Researcher: The target is human RecQ-mediated genome instability protein 2: AAAADSFSGGPAGVRLPRSPPLKVLAEQLRRDAEGGPGAWRLSRAAAGRGPLDLAAVWMQGRVVMADRGEARLRDPSGDFSVRGLERVPRGRPCLVPGKYVMVMGVVQACSPEPCLQAVKMTDLSDNPIHESMWELEVEDLHRNIP

The starting minibinder, our first parent, has 65 residues: DLSEFYKEFYKLIEQFQEVEEEDEEEAEEILEEMEELVKKKVKSPLTKLHFIQFVYLLLDDGFVQ

In silico complex, binder last:
Amino acid sequence: AAAADSFSGGPAGVRLPRSPPLKVLAEQLRRDAEGGPGAWRLSRAAAGRGPLDLAAVWMQGRVVMADRGEARLRDPSGDFSVRGLERVPRGRPCLVPGKYVMVMGVVQACSPEPCLQAVKMTDLSDNPIHESMWELEVEDLHRNIP
Amino acid sequence: DLSEFYKEFYKLIEQFQEVEEEDEEEAEEILEEMEELVKKKVKSPLTKLHFIQFVYLLLDDGFVQ
């Protein structure tokens, strides 16, 4: 599919994005995403700017619940689901409620609850600064991308 | 202005993609060029962090943060 074609080589079963992943909050996907599988875009029309491609995204959140390779995460704006964690290297240690994690993945759905297919997941629980800075990182990125 | 940075950075991404499967040393040199470009041209600390995180993702190494 188009999303898979935007990734390039890596170990078997792992693909790396061809461009920097977009940092987003759950509510931005739920409220502002348009298009569909393989062609998701994030609208910035309210700010008078062109849309951003949602080929790969970075999202962060606290694990609310997890089961069999799926997890529900919560960021400051809302909840989102992550799937495919059983195939993500070192993803199982992140499947613990209360952990704060970063997910790089592909948008599968945006409403009523955003859902990602995970490509990479990282436990960020060791340093609370990550969670405190996430909204600022997202805001800064969206302001500065042409 | 990030417009020129984006043009240069994306050109390096293309060069990286052309060699990453064939020549690991050249791929690593290109990633070093990408990191240097970010440090030189991007002023905002959080925007700089974003692009540095991408470079480290491509290093296929600690990648983590």

Where do they meet?

Modeller: Mainly along binder helix 3. Its start lies against the target helix bearing D140, and it continues past target K23 and W58 to a proline-rich loop, L16 to P21, and strand residues M104 and K120. All structures and binding effects here are computed, not measured.

Researcher: Is Y6V+I13D+H50W harmful or helpful to the complex?

Modeller: Harmful, as predicted, so the parent stays. D13 gains a salt bridge to target R18, and the larger W50 reaches target L22 and I145. But V6 leaves target P146, the binder shifts, and its S44 and T47 lose their hydrogen bonds to target D140, which may outweigh the gains.

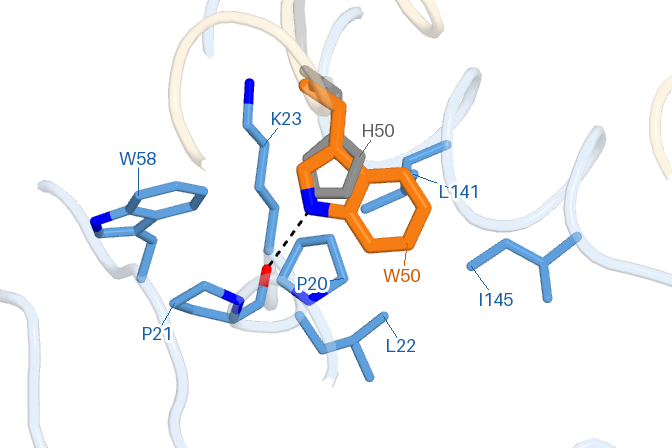
H50W beside target P20, K23 and W58, with the old side chain gray, the new one orange and target residues blue. Throughout, dashed lines are the polar contacts of just the one model drawn; the text goes by what most predictions agree on, which may be fewer bonds.

Researcher: Does F51A+F63W make the binder stickier?

Modeller: No, far less sticky in the prediction, with no reliable placement. Binder F51 rests on target P20 in the parent, while F63 has no stable contact. Removing the ring against proline is a plausible cause, though neither swap is isolated.

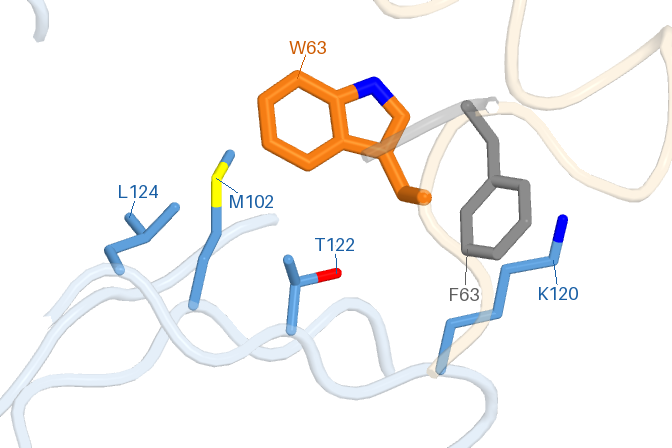
F63W with target M102, K120, T122 and L124.

Researcher: Is binding diminished in the Y6Q variant?

Modeller: No, predicted binding is enhanced, and this becomes the parent. The helix 1 tyrosine touches target P146, whereas glutamine has no steady partner. The binder shifts, its H50 gaining a hydrogen bond to the target P21 backbone and its S44 losing one to target D140. These contacts don't clearly explain the gain.

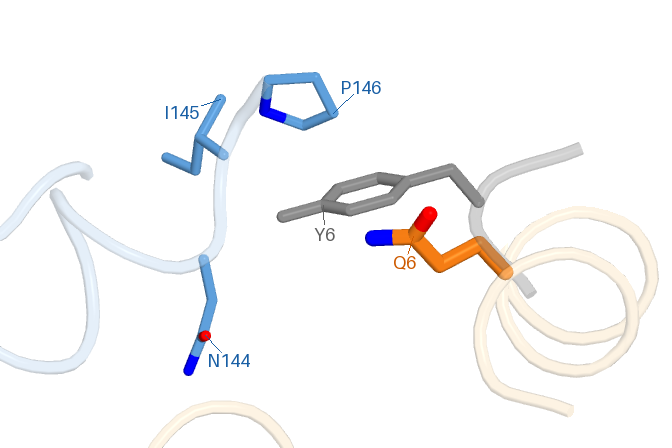
Y6Q with target N144, I145 and P146.

Researcher: Which direction does binding move with L57I?

Modeller: Sharply downward in the model. Isoleucine keeps target W58, M104 and K120 but loses the leucine's contacts with target P17 and P21 as the binder shifts. Branching next to the backbone may fit this spot on helix 3 poorly.

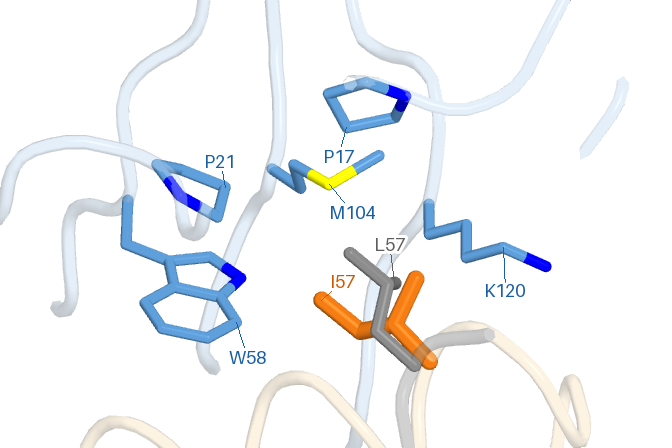
L57I with target P17, P21, W58, M104 and K120.

Researcher: Could I13G weaken the interaction?

Modeller: Unlikely; it is predicted to stay similar, and the parent is kept. I13, on helix 1, only grazes target R18. Glycine gives that up, while binder E14 forms a salt bridge with the same arginine, so little seems to be lost.

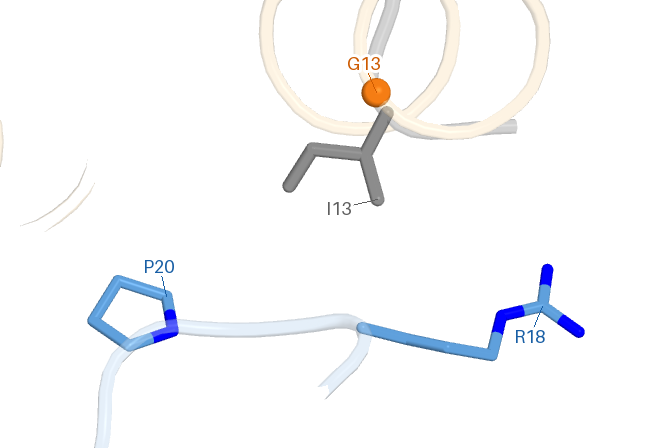
I13G with target R18 and P20.

Researcher: Does Y10Q+Q17F help or harm the complex?

Modeller: It is predicted to help, and both swaps carry forward. Position 10 trades packing against target S19 and P20 for a hydrogen bond to the R18 backbone. Position 17 goes from touching target S8 to laying a ring against L16 and R18. Either could suit a loop offering both exposed backbone and nonpolar surface. The binder also shifts, bringing its L2 against target N144 to P146.

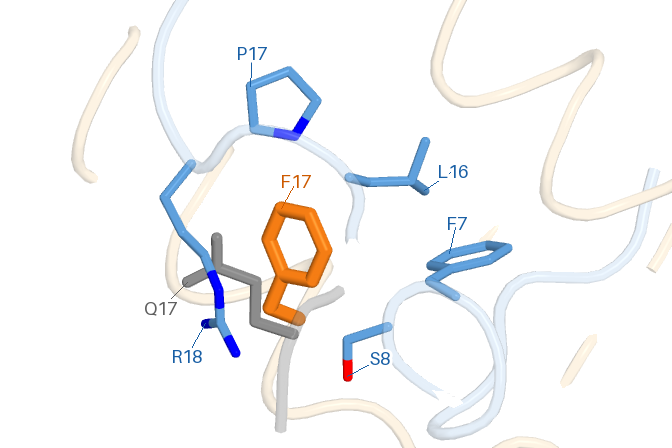
Q17F with target S8, L16 and R18.

Researcher: Does S3R+F54Y make it stickier?

Modeller: No, about equally sticky by prediction, so neither is kept. R3 meets target P146 more fully than serine does. Y54 retains the ring's packing and adds hydrogen bonds to the backbone of target P17 and S19. Losses elsewhere, including binder Q10's hydrogen bond, may offset that.

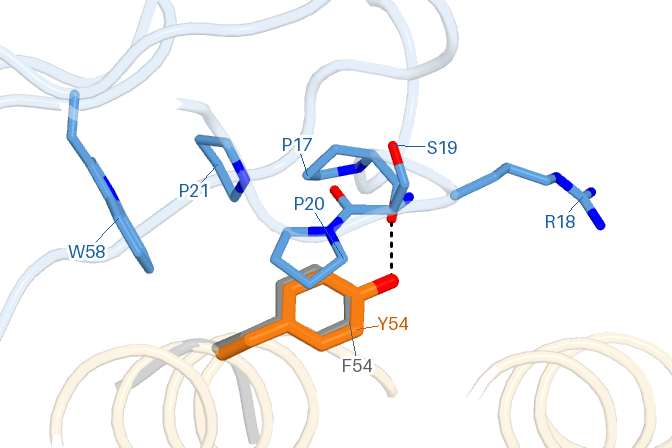
F54Y with target P17, S19, P20 and P21.

Researcher: Is binding diminished with H50I+L57M?

Modeller: Yes, modelled binding is diminished, and the binder sits differently. H50 contacts target P20, K23, W58 and L141, but isoleucine keeps only P20. Methionine loses L57's hold on target P17 and M104. Either swap could be responsible.

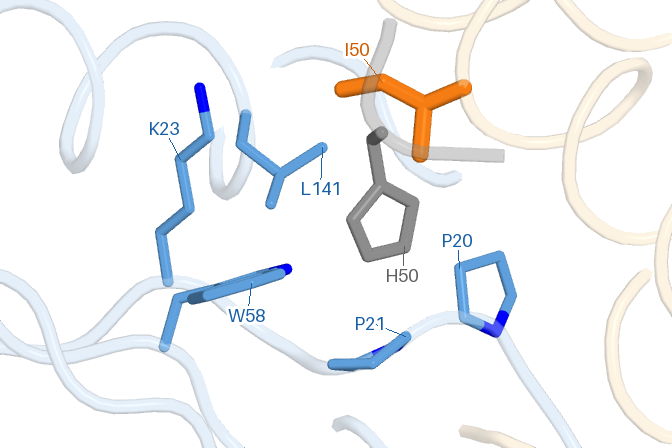
H50I with target P20, K23, W58 and L141.

Researcher: Which way does binding move with S44A+H50T+F54Y?

Modeller: Far downward in the prediction. Alanine cannot make S44's side-chain hydrogen bond to target D140, and threonine is smaller than histidine. No trustworthy arrangement emerges, though, so there are no new contacts to apportion blame.

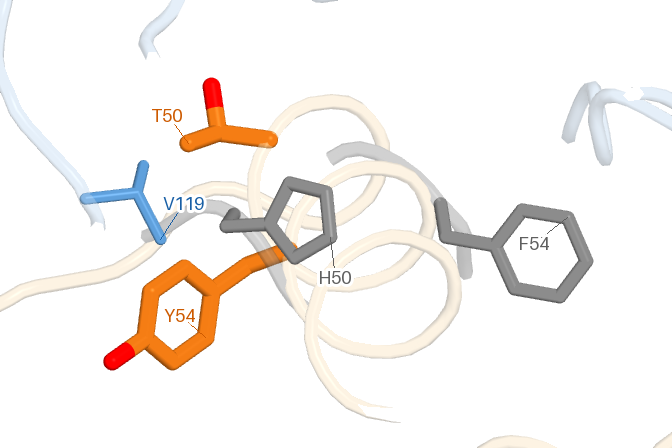
F54Y and H50T with target V119, the old binder overlaid on the new pose.

Researcher: Could L2M+H50T weaken the interaction?

Modeller: Unlikely; its computed strength stays similar, and the parent remains. Of L2's partners, M2 keeps only target P146. T50 loses target P20 and W58 but still touches L141 and adds a hydrogen bond to K23. That polar contact may compensate for the reduced packing.

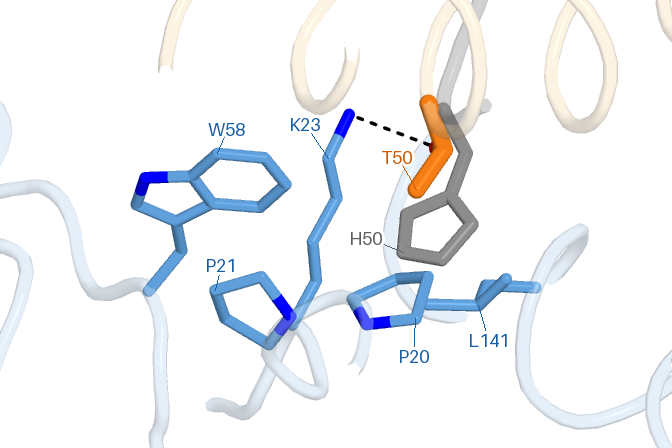
H50T with target P20, K23, W58 and L141.

Researcher: Is F54Y+Y56Q+D61E harmful or helpful?

Modeller: Slightly helpful in the model, making this the parent. The Y54 hydroxyl again adds bonds to the backbone of target P17 and S19. E61 keeps aspartate's salt bridge to target K120 and contact with L16, and its longer chain adds packing against V14 and K120. Position 56 has no lasting contact either way. No single swap can take the credit.

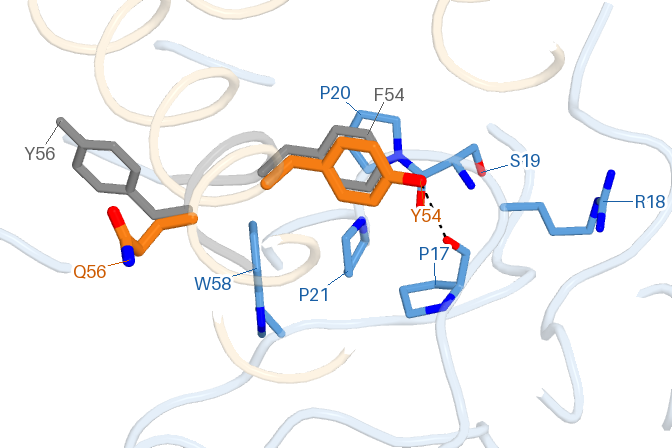
F54Y and Y56Q with target P17, S19, P20, P21 and W58.

Researcher: Does L49N+Q53I make the binder stickier?

Modeller: No, it is expected to be about equally sticky, and the parent stands. N49 drops a marginal contact with target E137. I53 stays against target W58 but loses glutamine's hydrogen bond to target K23, suggesting that bond is dispensable here.

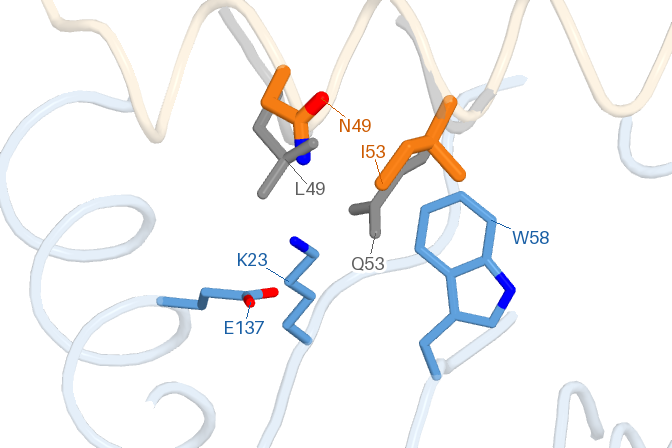
Q53I and L49N with target K23, W58 and E137.

Researcher: Is binding diminished in the K11E+H50T+L57F variant?

Modeller: Yes, greatly diminished by prediction. Position 11 has no steady partner before or after, and T50 again bonds to target K23. F57 keeps leucine's partners and adds target L16, while binder L2, F17 and L46 each lose some packing. Given L57I, I suspect the ring fits poorly, but the other swaps may contribute.

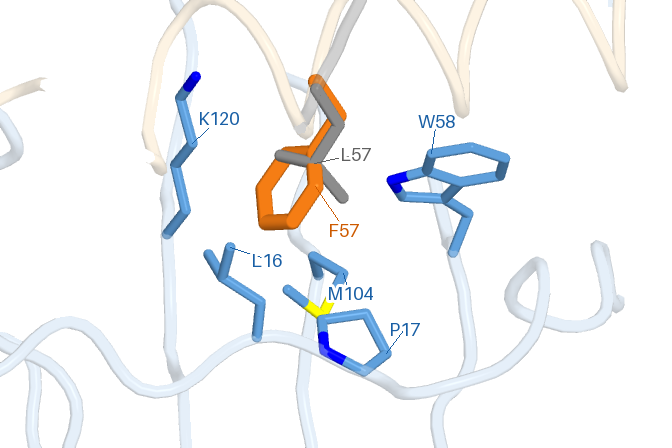
L57F with target L16, P17, M104 and K120.

Researcher: Which direction does binding take with Q10W+F17G?

Modeller: Downward, as modelled. Tryptophan only brushes the target loop, much as Q10 does in this parent. Glycine removes the ring lying on target S8, L16 and R18 and leaves only faint contacts. That lost packing, perhaps with a more flexible helix 1, could explain it.

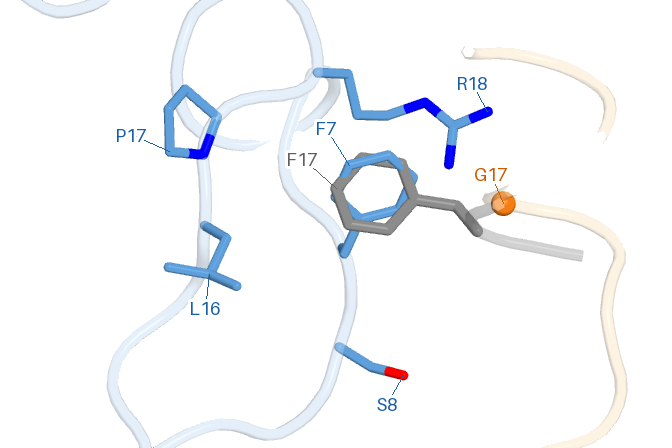
F17G with target F7, S8, L16 and R18.

Researcher: Could S44A weaken the interaction?

Modeller: Yes, it is predicted to weaken it greatly. S44, in the loop before helix 3, hydrogen-bonds to target D140. Without the hydroxyl, the binder adopts another placement, with A44 against target P128. This lone swap suggests that serine helps position the helix.

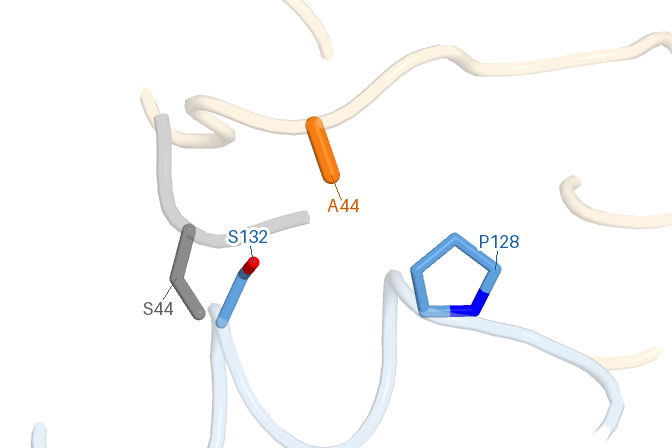
S44A with target P128 and S132, the old binder overlaid on the new pose.

Researcher: Is E20K+S44A+H50T harmful or helpful?

Modeller: Very harmful in the prediction, which yields no dependable complex. In the parent, loop residue E20 only skims target G10 and P11, while H50 sits among target P20, K23, W58 and L141. S44A could account for the drop, since it is so damaging alone.

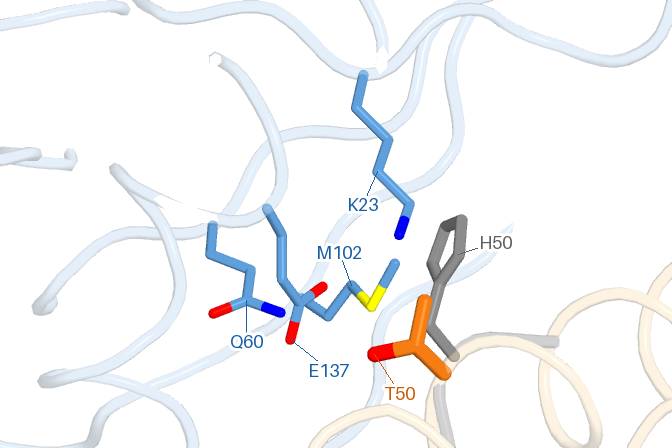
H50T with target K23, Q60, M102 and E137, the old binder overlaid on the new pose.

Researcher: Which design is best overall?

Modeller: The one carrying Y6Q+Y10Q+Q17F+F54Y+Y56Q+D61E, with a confidently modelled interface and far better predicted binding than the start: DLSEFQKEFQKLIEQFFEVEEEDEEEAEEILEEMEELVKKKVKSPLTKLHFIQYVQLLLDEGFVQ

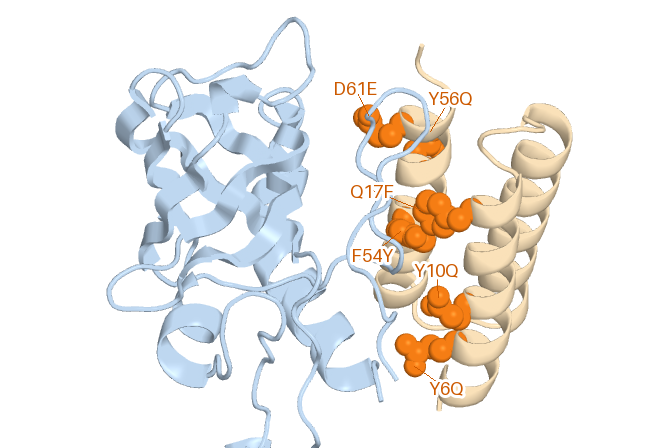
The whole final complex, with the target pale blue, the binder pale orange and side chains that differ from the start as orange spheres.

Researcher: What does this target want from a binder?

Modeller: The predictions favor small hydrogen-bonding side chains, binder S44 and T47, facing target D140, with nonpolar L46 against the same target helix. Along helix 3, they favor rings at 51 and 54 against the target's prolines, and leucine at 57 by target P17, M104 and K120. Histidine suits position 50, though threonine is tolerated in one combination.

Around that core, they favor glutamine over tyrosine at binder position 6, and Q10 together with aromatic F17 along the target loop. Tyrosine at 54, bonding to that loop's backbone, and glutamate at 61, pairing with target K120, belong to a slightly favorable combination.

The clearest swaps to avoid are S44A and L57I, each predicted to be very costly alone. Variants that strip the ring from 17 or 51, or put tryptophan or isoleucine at 50, also fare worse, although other swaps accompany those changes. Extra contacts do not by themselves ensure better predicted binding.